# An antibody Fv against 7,8-dihydroneopterin aldolase from bacteria

Target, 7,8-dihydroneopterin aldolase: MDKIVIDAIQFHGYHGVSVSERELGQKYEVDIKVGTTNGAFNLKTAGQKDDLKLTLDYAQVVDVVIEIGTQHSYQLFETLANKIAQSILHQFSATEVWVRVKKLSPPIEAEVNFAGVEIYRNKP

Starting design, heavy and light variable domains, each numbered sequentially from its first residue: VH: EVQLVESGGGLVKPGGSLRLSCAASGFSLSTRTTHWVRQAPGKGLEWVSSISVVDGEIYYADSVKGRFTISRDNSGNSLFLQMNSLRVEDTAVYYCARQKFVKLNGFAEFASDNWGQGTLVTVSS VL: QSVLTQTPSASGTPGQRVTISCSGSRSDDGVDIRYWFQQFPGAAPQLLIYRANKRASGVPARFSGSKSDTSASLAISGLRSEDEAHYYCAAYDDTLDFWVFGGGTKVTVL

Predicted complex (target, then binder):
């Protein structure tokens, strides 16, 4: 299944419930995969015709992710992931999207590389 | 270069209508939250309306709800404010504005903003 | 509806420290005052402070922000004639994407 892939979109965000998360913030990474089956665009046809109008503009997807992630302060990274997914599905007329949100400095006593959520959404 | 340019202001009688435009360049309005903010002569700033990056949700200040309509033309990269049933207290300079992210040490953060120069609306007999 | 209260004016001589305060109304429990804007005469506003204490891009270090549970402050150290402007505090609602502005403080350099 063909997908547009954008890995490690990076921003400083203020999501979470603790004071440090909401006031000091931390580094975030977001990974996106956009499925095109039965959607408003077709990667096979776009590649055959070399036509920008037939594919997804990944720079605009990156801008939407960064805008949502930096302008808002949600309590749950599940909420952040869902807002990103719904906005991509609706604004870009995508049929499916995978979103992974990663906190790179989660406020836990153990050392971890990140804490995160990965969700899948589609249009019914 | 990022720019916002308002137009469409002018003199109108109470009860009249006016449509403001905000032309954006250097970025796509469809991927940004944008606002109308007004400032009456000699007064402070007042938020009027927003169109949000989150599903294009639209919000209005109570003082304009039902009279003003915000809209966006993505093909022309322009934001509009349709103002109906205008009152003397709507007299103001109207700005379109957004917060702008910049890269700081490799990570994006909303550490900047962009405002147009404003367009004057005068509601008077 | 929500109103942020600022003193209407402040003044100082060059080199002095000027502090401006901002607070929410009694009906605005949980108002998070995190922004300051600078507006020169005849110009649009410009972001000065975000996240209560971070300077916007290009803002000189003599501007600093702080906040307590009920209020926010902007300090201008080493006051200069070019700092004469109106200063507005603001809160932003992260859910409904709207701004609440203070009434503004006119800073005069004597």
């Amino acid at each position: 299944m063909d997908k547009i892939v954008i890995d490690a979109i990076q921003f400083h965000g203020y999501h979470g419930v603790s004071v440090s998360e909401r006031e000091l913030g931390q580094k975030y990474e977001v990974d996106i995969k956009v499925g095109t089956t039965n959607g408003a665009f077709n990667l096979k046809t776009a590649g055959q015709k070399d036509d920008l109008k037939l594919t997804l503009d990944y720079a605009q997807v990156v801008d939407v992710v960064i805008e949502i992630g930096t302008q808002h302060s949600y309590q749950l990274f599940e909420t952040l992931a869902n807002k990103i997914a719904q906005s991509i599905l609706h604004q870009f007329s995508a049929t499916e999207v995978w979103v992974r949100v990663k906190k790179l400095s989660p406020p836990i006593e153990a050392e971890v590389n990140f804490a995160g959520v990965e969700i899948y959404r589609n249009k019914p | 270069e990022v720019q916002l340019v308002e137009s469409g202001g002018g003199l109108v009688k109470p009860g009249g209508s006016l449509r403001l435009s905000c032309a954006a360049s250097g970025f796509s309005l469809s991927t940004r939250t944008t606002h109308w903010v007004r400032q009456a002569p000699g007064k402070g700033l007042e938020w009027v309306s927003s169109i949000s990056v989150v599903d294009g949700e639209i919000y209005y200040a109570d003082s304009v709800k039902g009279r003003f309509t915000i809209s966006r033309d993505n093909s022309g990269n322009s934001l509009f404010l349709q103002m109906n049933s205008l009152r003397v207290e709507d007299t103001a300079v109207y700005y379109c504005a957004r917060q702008k992210f910049v890269k700081l040490n490799g990570f994006a953060e909303f550490a900047s903003d962009n405002w147009g120069q404003g367009t004057l609306v005068t509601v008077s007999s | 509806q929500s109103v942020l209260t600022q003193t209407p004016s402040a003044s100082g001589t060059p080199g002095q420290r000027v502090t401006i305060s901002c607070s929410g109304s009694r009906s605005d429990d949980g108002v998070d005052i995190r922004y300051w804007f600078q507006q020169f005469p005849g110009a649009a506003p410009q972001l000065l402070i975000y996240r209560a204490n971070k300077r916007a891009s290009g803002v000189p270090a003599r501007f600093s922000g702080s906040k307590s549970d009920t209020s926010a402050s902007l300090a201008i150290s080493g006051l200069r004639s070019e700092d004469e402007a109106h200063y507005y505090c603001a809160a932003y609602d992260d859910t409904l994407d709207f701004w609440v502005f203070g009434g503004g403080t006119k800073v005069t350099v004597l």

Every structure and every verdict on binding below is computed, and none has been measured.

## Heavy CDR2 and light CDR2

The first round makes the swap V53Y in heavy CDR2. In the parent, here the starting design, heavy Val53 lies against the target's helical residues Val64, Glu67 and Ile68. The swap is predicted to be strongly deleterious, and the parent stays as it was. The model finds no dependable placement for Tyr53, so its contacts cannot be read. A likely reason is size: a bulky aromatic ring may not fit where a small aliphatic side chain did.

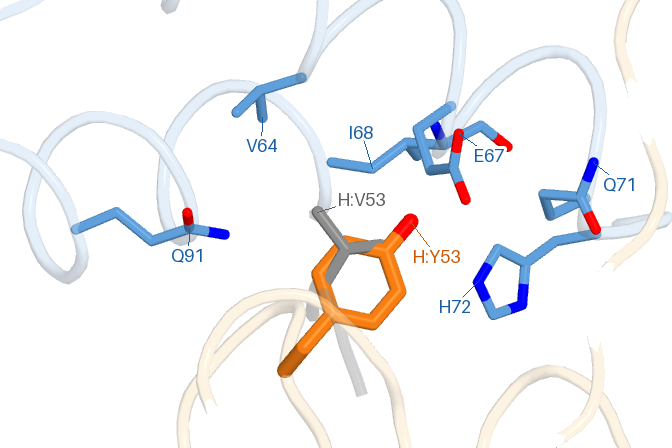
Heavy V53Y, with the old side chain in gray, the new one in orange and target residues Val64, Glu67, Ile68, Gln71, His72 and Gln91 in blue. The close-ups each come from a single predicted structure, whose polar contacts are dashed; the text follows the consensus of the predictions, so the two can differ.

The next round pairs two swaps, D55T in heavy CDR2 and K54S in light CDR2. Heavy Asp55 hydrogen-bonds to the target's His90, and light Lys54 hydrogen-bonds to its Tyr14, a loop residue. Together the swaps are predicted to be severely damaging, and neither is kept. Neither new side chain is placed reliably. Losing the negative charge near His90 may contribute, but the pairing leaves each swap's share unknown.

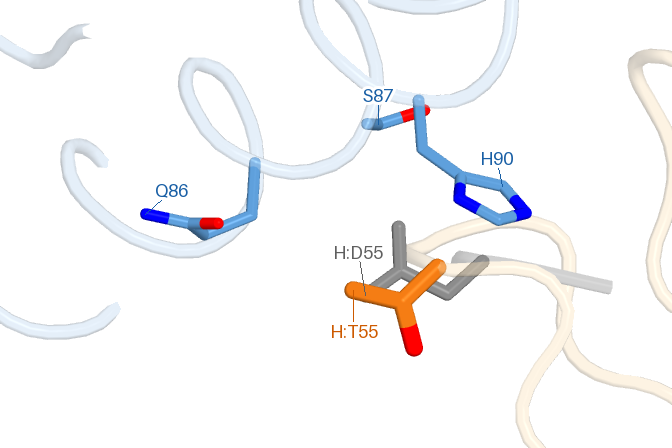
Heavy D55T, shown with target residues Gln86, Ser87 and His90.

## Heavy CDR3 beside Phe11 and His12

Attention moves to heavy CDR3 with the swap A108Y. Ala108 packs against the target's Phe11 and Ile66, while its backbone hydrogen-bonds to the backbone of His12, in a strand. With the swap, the modelled interface improves, and A108Y is carried into the parent. Tyr108 keeps the same neighbors and the same backbone bond. The inferred gain is one of size, since a large aromatic side chain can cover more of the nonpolar surface of Phe11 and Ile66 than a methyl group can.

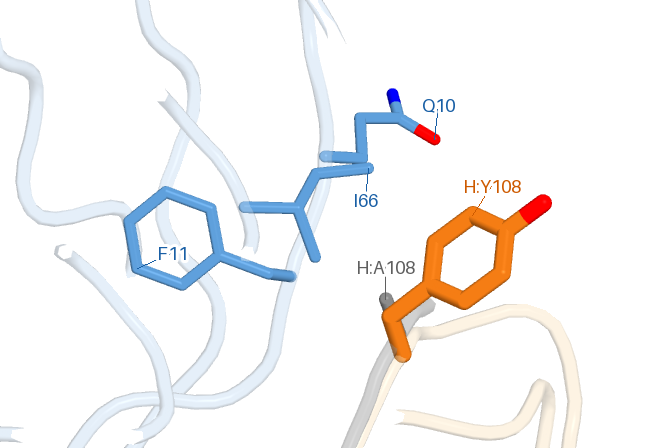
Heavy A108Y, shown with target residues Gln10, Phe11 and Ile66.

One residue along the loop, the swap is E109L. In the parent, which now carries Tyr108, heavy Glu109 packs on the target's His12. The modelled interface deteriorates sharply, so Glu109 remains. Leu109 has no trustworthy modelled position. The probable problem is polarity: leucine is similar in bulk but lacks the charge that glutamate offers beside His12.

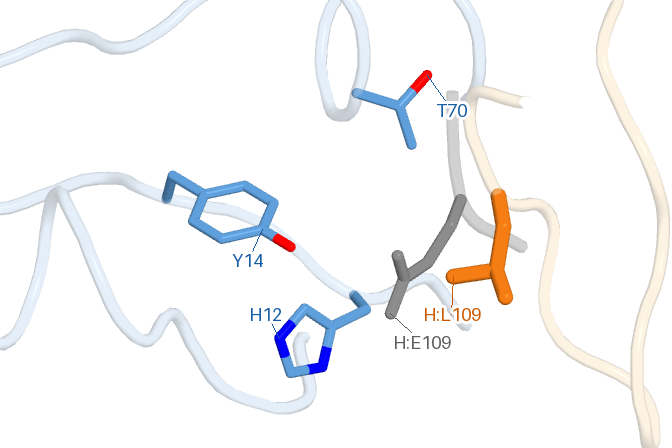
Heavy E109L, shown with target residues His12, Tyr14 and Thr70.

## Heavy CDR2 beside Ser87 and His90

Back in heavy CDR2, the swap is D55G. Asp55 is now well engaged: it packs on the target's Gln86, its side chain hydrogen-bonds to His90 and to the backbone of Ser87, and its own backbone also bonds to Ser87. Replacing it is predicted to be highly damaging, and the parent is unchanged. The glycine variant has no confident interface of its own to inspect. Since glycine has no side chain, it cannot supply aspartate's charge or side-chain hydrogen bonds, which plausibly accounts for much of the loss.

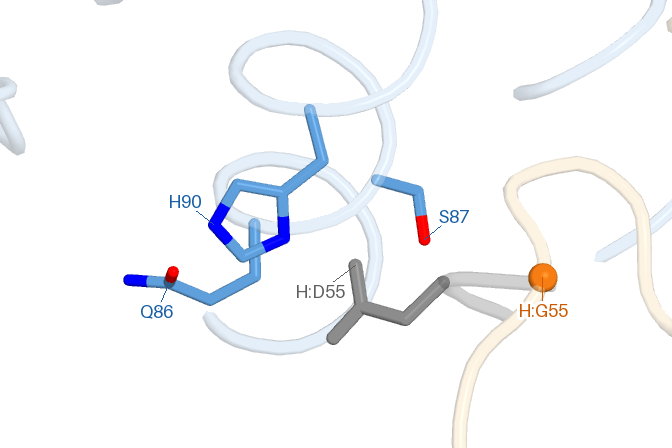
Heavy D55G, with the variant laid onto the earlier design's pose beside target residues Gln86, Ser87 and His90.

A further round combines D55G with a second heavy-chain swap, F110P in CDR3. Asp55 has the contacts just described, and Phe110 packs on the target's Thr70 and Gln71. The pair is predicted to be strongly deleterious, and both original residues stay. Again no reliable arrangement emerges for either replacement. Because D55G alone has already fared very badly, the loss of aspartate may suffice as an explanation, and this result says little about proline at position 110.

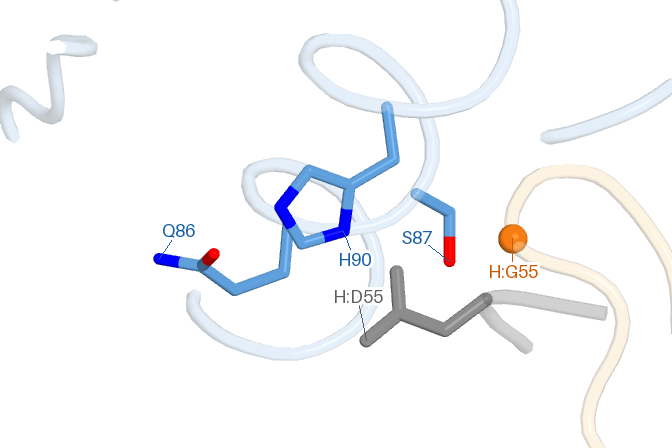
Heavy D55G from the round that also carries F110P, laid onto the earlier design's pose beside target residues Gln86, Ser87 and His90.

Position 53 is then revisited with V53L. The parent's heavy Val53 still packs on the target's Val64, Glu67 and Ile68. This swap is predicted to be deleterious, though less severely than V53Y, and Val53 is retained. Leu53 touches the same residues, and its backbone gains a hydrogen bond to Gln91. Nearby, however, Asp55 loses its side-chain bond to His90 and its backbone bond to Ser87. As with tyrosine, extra bulk at position 53 may be the difficulty, here perhaps by shifting the loop.

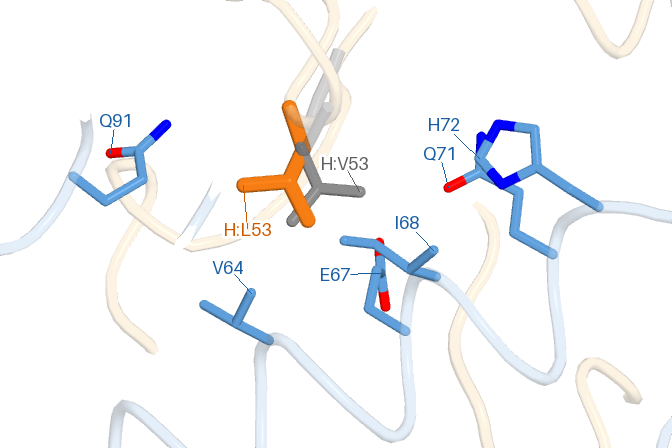
Heavy V53L, shown with target residues Val64, Glu67, Ile68, Gln71, His72 and Gln91.

## Light CDR2 beside Tyr14

On the light chain, the swap is K54L. Lys54 hydrogen-bonds to the target's Tyr14. The change is predicted to be neutral, leaving no reason to adopt it, so Lys54 stays in the parent. Leu54 loses the hydrogen bond and has only marginal contact with Tyr14. The inference is that this bond, at the rim of a larger interface, contributes little to predicted binding.

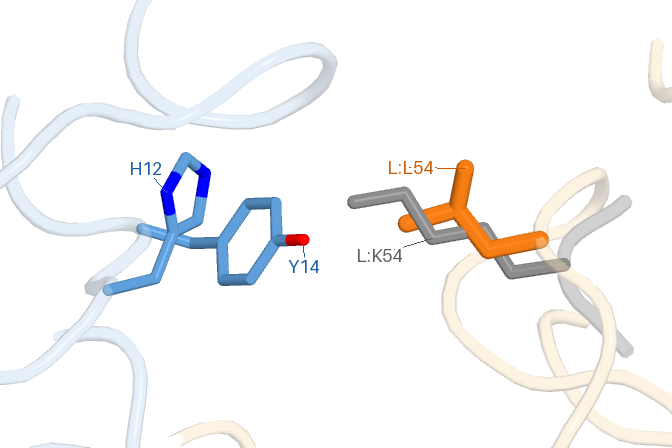
Light K54L, shown with target residues His12 and Tyr14.

## Heavy Phe101 beside Asp63, Ile66 and Glu67

The next round tests F101L in heavy CDR3. Phe101 packs on the target's Asp63, Ile66 and Glu67, all helical. The modelled interface becomes much worse, and the phenylalanine is kept. Leu101 still reaches Ile66 and adds Thr70, but it leaves Asp63 and Glu67. Heavy Arg32 gains a salt bridge with Glu67, which evidently does not compensate. A fair inference is that leucine cannot replace the broad, flat surface of an aromatic ring.

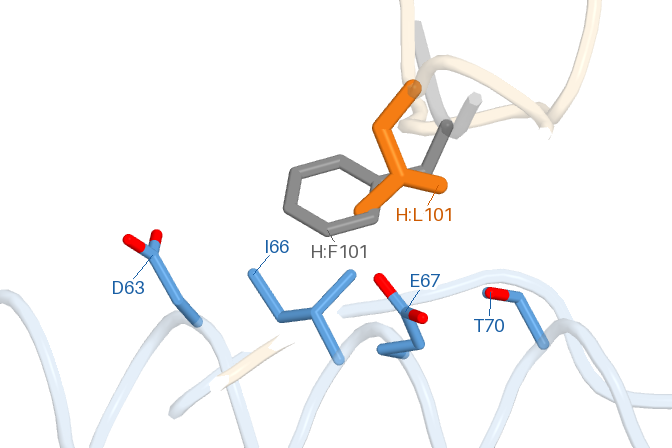
Heavy F101L, shown with target residues Asp63, Ile66, Glu67 and Thr70.

The same position then receives F101I, with Phe101 making the same contacts as before. This swap is also predicted to be deleterious, though by a smaller margin, and it is not carried forward. Ile101 packs only on Ile66. Elsewhere, heavy Glu109 gains a hydrogen bond to Tyr14 and light Tyr92 gains one to Gln71, yet the prediction still worsens. Loss of the aromatic ring again fits the result.

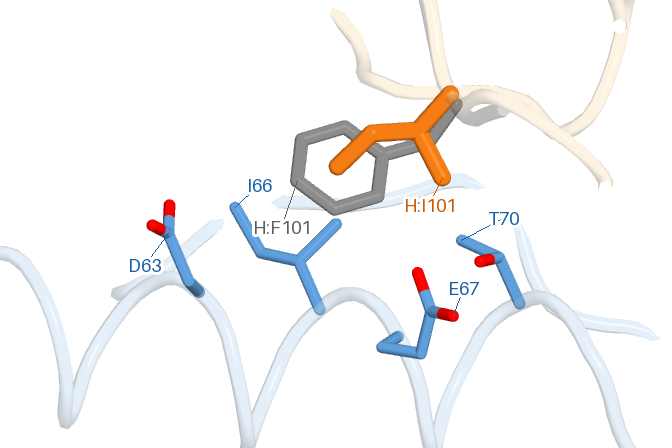
Heavy F101I, shown with target residues Asp63, Ile66, Glu67 and Thr70.

## Heavy position 54 beside Ile68 and Lys83

In heavy CDR2, the swap is V54N. Val54 packs on the target's Ile68 and Lys83. The replacement is predicted to be severely damaging, and valine remains. Asn54 cannot be positioned with confidence. Its polar amide is probably a poor match for Ile68, where valine offers a nonpolar surface.

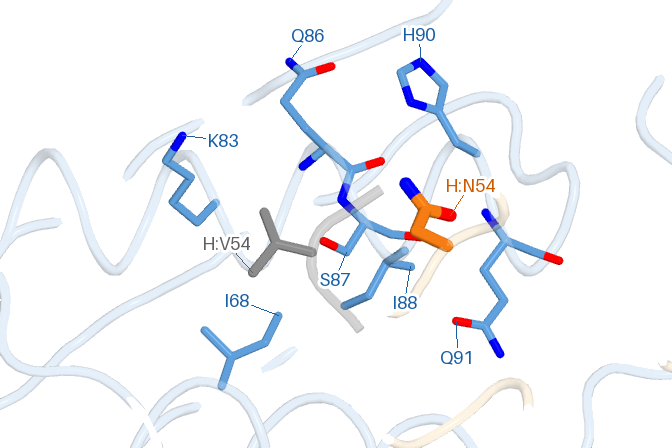
Heavy V54N, with the variant laid onto the earlier design's pose beside target residues Ile68, Lys83, Gln86, Ser87, Ile88, His90 and Gln91.

Two heavy-chain swaps follow together: V54Y in CDR2 and F107Q in CDR3. Val54 has the contacts given above, while Phe107 packs on the target's Gln10, Phe11 and Lys27. The modelled interface deteriorates greatly, and neither swap is retained. Tyr54 does gain contacts, packing on Ile68, His72, Lys83 and Ser87 and hydrogen-bonding to His72. Gln107 bonds to His12 and packs on it and Lys27, but leaves Gln10 and Phe11. Replacing an aromatic side chain with a polar one beside Phe11 may be costly, although the combined test cannot assign the blame.

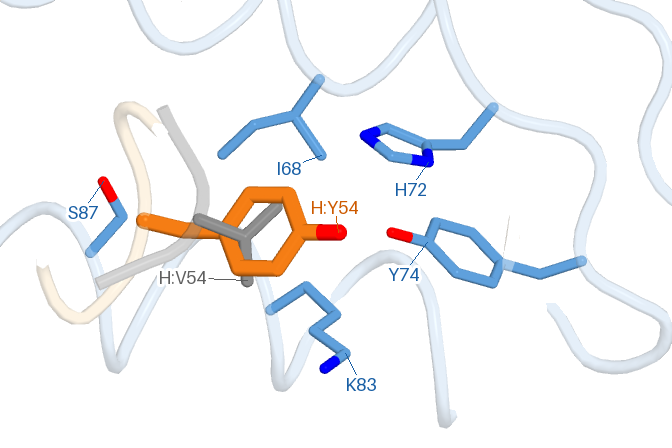
Heavy V54Y, shown with target residues Ile68, His72, Tyr74, Lys83 and Ser87.

A single swap at this position, V54I, comes next, again replacing the valine that packs on Ile68 and Lys83. It is predicted to be advantageous, and Ile54 joins Tyr108 in the parent. The isoleucine keeps both neighbors. Around it, the backbone of heavy Val53 gains hydrogen bonds to Ser87 and Gln91, while light Lys54 loses its bond to Tyr14. A slightly larger side chain that remains nonpolar plausibly fills the space beside Ile68 better.

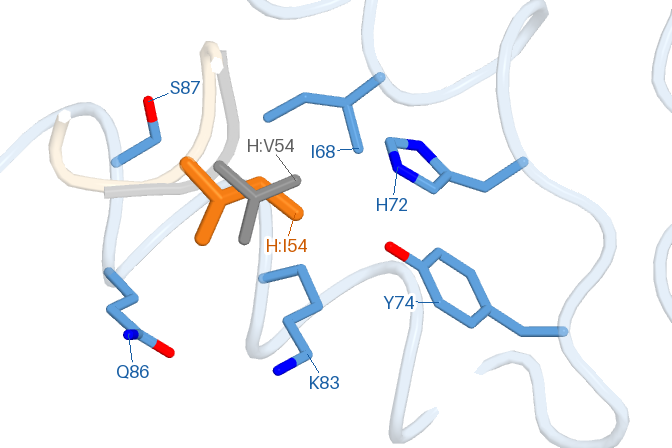
Heavy V54I, shown with target residues Ile68, His72, Tyr74, Lys83, Gln86 and Ser87.

## Heavy CDR3 beside Thr70 and Gln71

The swap F110A returns to heavy CDR3, where Phe110 packs on the target's Glu67, Thr70 and Gln71. The modelled interface improves, and Ala110 enters the parent. This is not obvious from the side chain alone, as Ala110 touches only Thr70, and hydrogen bonds to Gln71 from heavy Thr33 and light Tyr92 disappear. In their place, heavy Gln99 packs on Gln71 and bonds to it through its backbone. Perhaps the smaller residue makes room for that approach, but the contacts do not fully explain the gain.

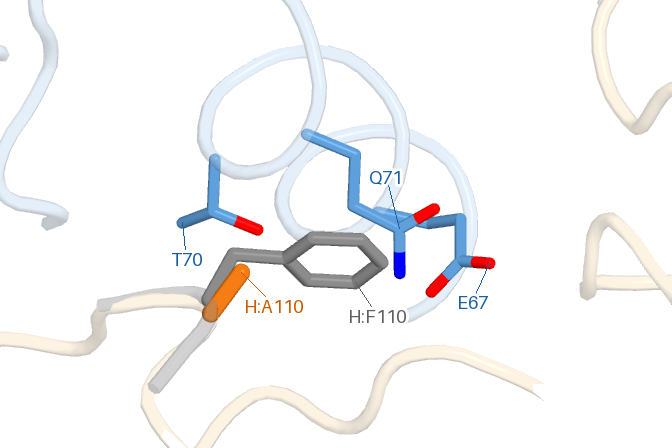
Heavy F110A, shown with target residues Glu67, Thr70 and Gln71.

Heavy position 101 is examined once more, with F101Y. The parent's Phe101 packs on the target's Asp63, Ile66 and Glu67. This swap is predicted to be tolerated, with no real change either way, and Phe101 is kept. Tyr101 packs on Ile66, Glu67 and Thr70 and hydrogen-bonds to Asp63. Keeping an aromatic ring probably preserves what leucine and isoleucine lose, while the added hydroxyl brings no clear benefit.

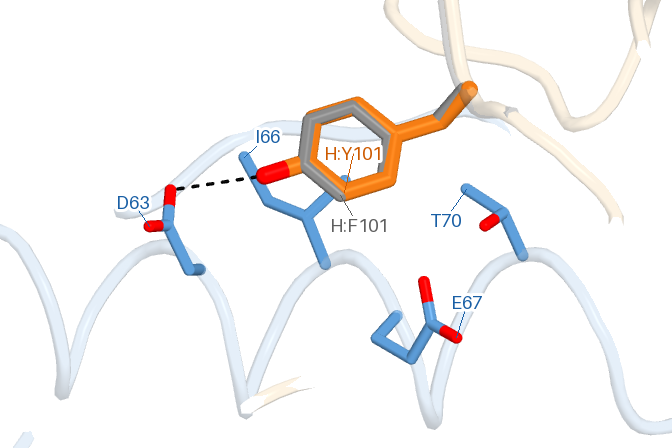
Heavy F101Y, shown with target residues Asp63, Ile66, Glu67 and Thr70.

## Heavy CDR1 and light CDR3

This round joins S28L in heavy CDR1 with D97Y in light CDR3. Heavy Ser28 has only slight contact with the target's Gln60, and light Asp97 hydrogen-bonds to His72. Together the swaps are predicted to be beneficial, and both enter the parent. Leu28 now packs on Gln60, and Tyr97 keeps the bond to His72 while also packing on it. Elsewhere, heavy Arg32 gains a salt bridge with Glu67, and light Arg34 gains one with Glu23. Larger side chains probably add useful contact at both sites, but their separate contributions are unknown.

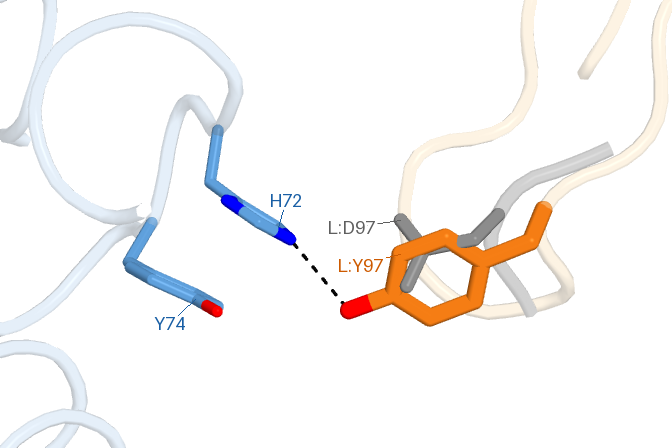
Light D97Y, shown with target residues His72 and Tyr74.

## The complete interface

The parent after this round is the best design overall. It carries S28L, V54I, A108Y and F110A in the heavy chain and D97Y in the light chain, and its predicted binding is far better than the starting design's.

Best design, heavy and light variable domains: VH: EVQLVESGGGLVKPGGSLRLSCAASGFLLSTRTTHWVRQAPGKGLEWVSSISVIDGEIYYADSVKGRFTISRDNSGNSLFLQMNSLRVEDTAVYYCARQKFVKLNGFYEAASDNWGQGTLVTVSS VL: QSVLTQTPSASGTPGQRVTISCSGSRSDDGVDIRYWFQQFPGAAPQLLIYRANKRASGVPARFSGSKSDTSASLAISGLRSEDEAHYYCAAYDDTLYFWVFGGGTKVTVL

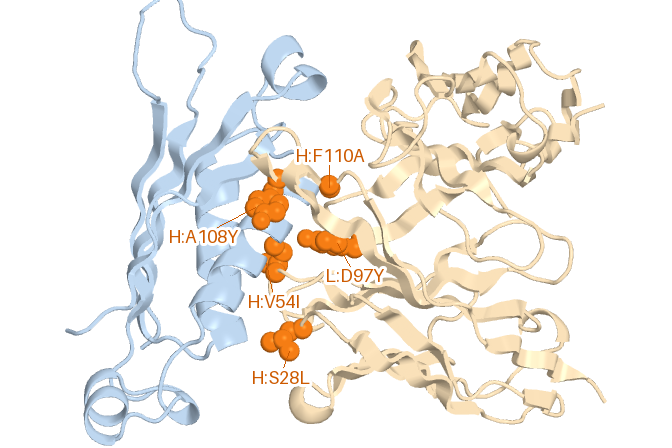
The whole final complex, with the target in pale blue, the binder in pale orange and the side chains that differ from the start as orange spheres.

## What this target wants from a binder

The predictions favor a heavy chain that matches nonpolar patches closely and places charge selectively. At heavy position 53, compact valine is preferred over leucine and tyrosine. At position 54, beside Ile68 and Lys83, isoleucine does best and asparagine should be avoided; tyrosine fared badly only alongside F107Q, so its own effect is unsettled. Asp55 should stay: glycine is damaging by itself, and threonine failed in a pair.

In heavy CDR3, position 101 needs an aromatic side chain against the helix bearing Ile66, with phenylalanine and tyrosine about equal and leucine and isoleucine worse. Tyrosine suits position 108 beside Phe11 and Ile66, and Glu109 is favored over leucine near His12. At position 110, small alanine beats phenylalanine, while proline was never tested alone. Phe107 is best kept, though with less certainty, because its only replacement came with another swap.

On the light chain, position 54 tolerates leucine, so its bond to Tyr14 seems dispensable. Leu28 on the heavy chain and Tyr97 on the light chain are favored as a pair, not proven singly. Heavy Arg32, which forms salt bridges with Asp63 and Glu67 in the best model, was never varied; keeping it is sensible, but its importance is untested.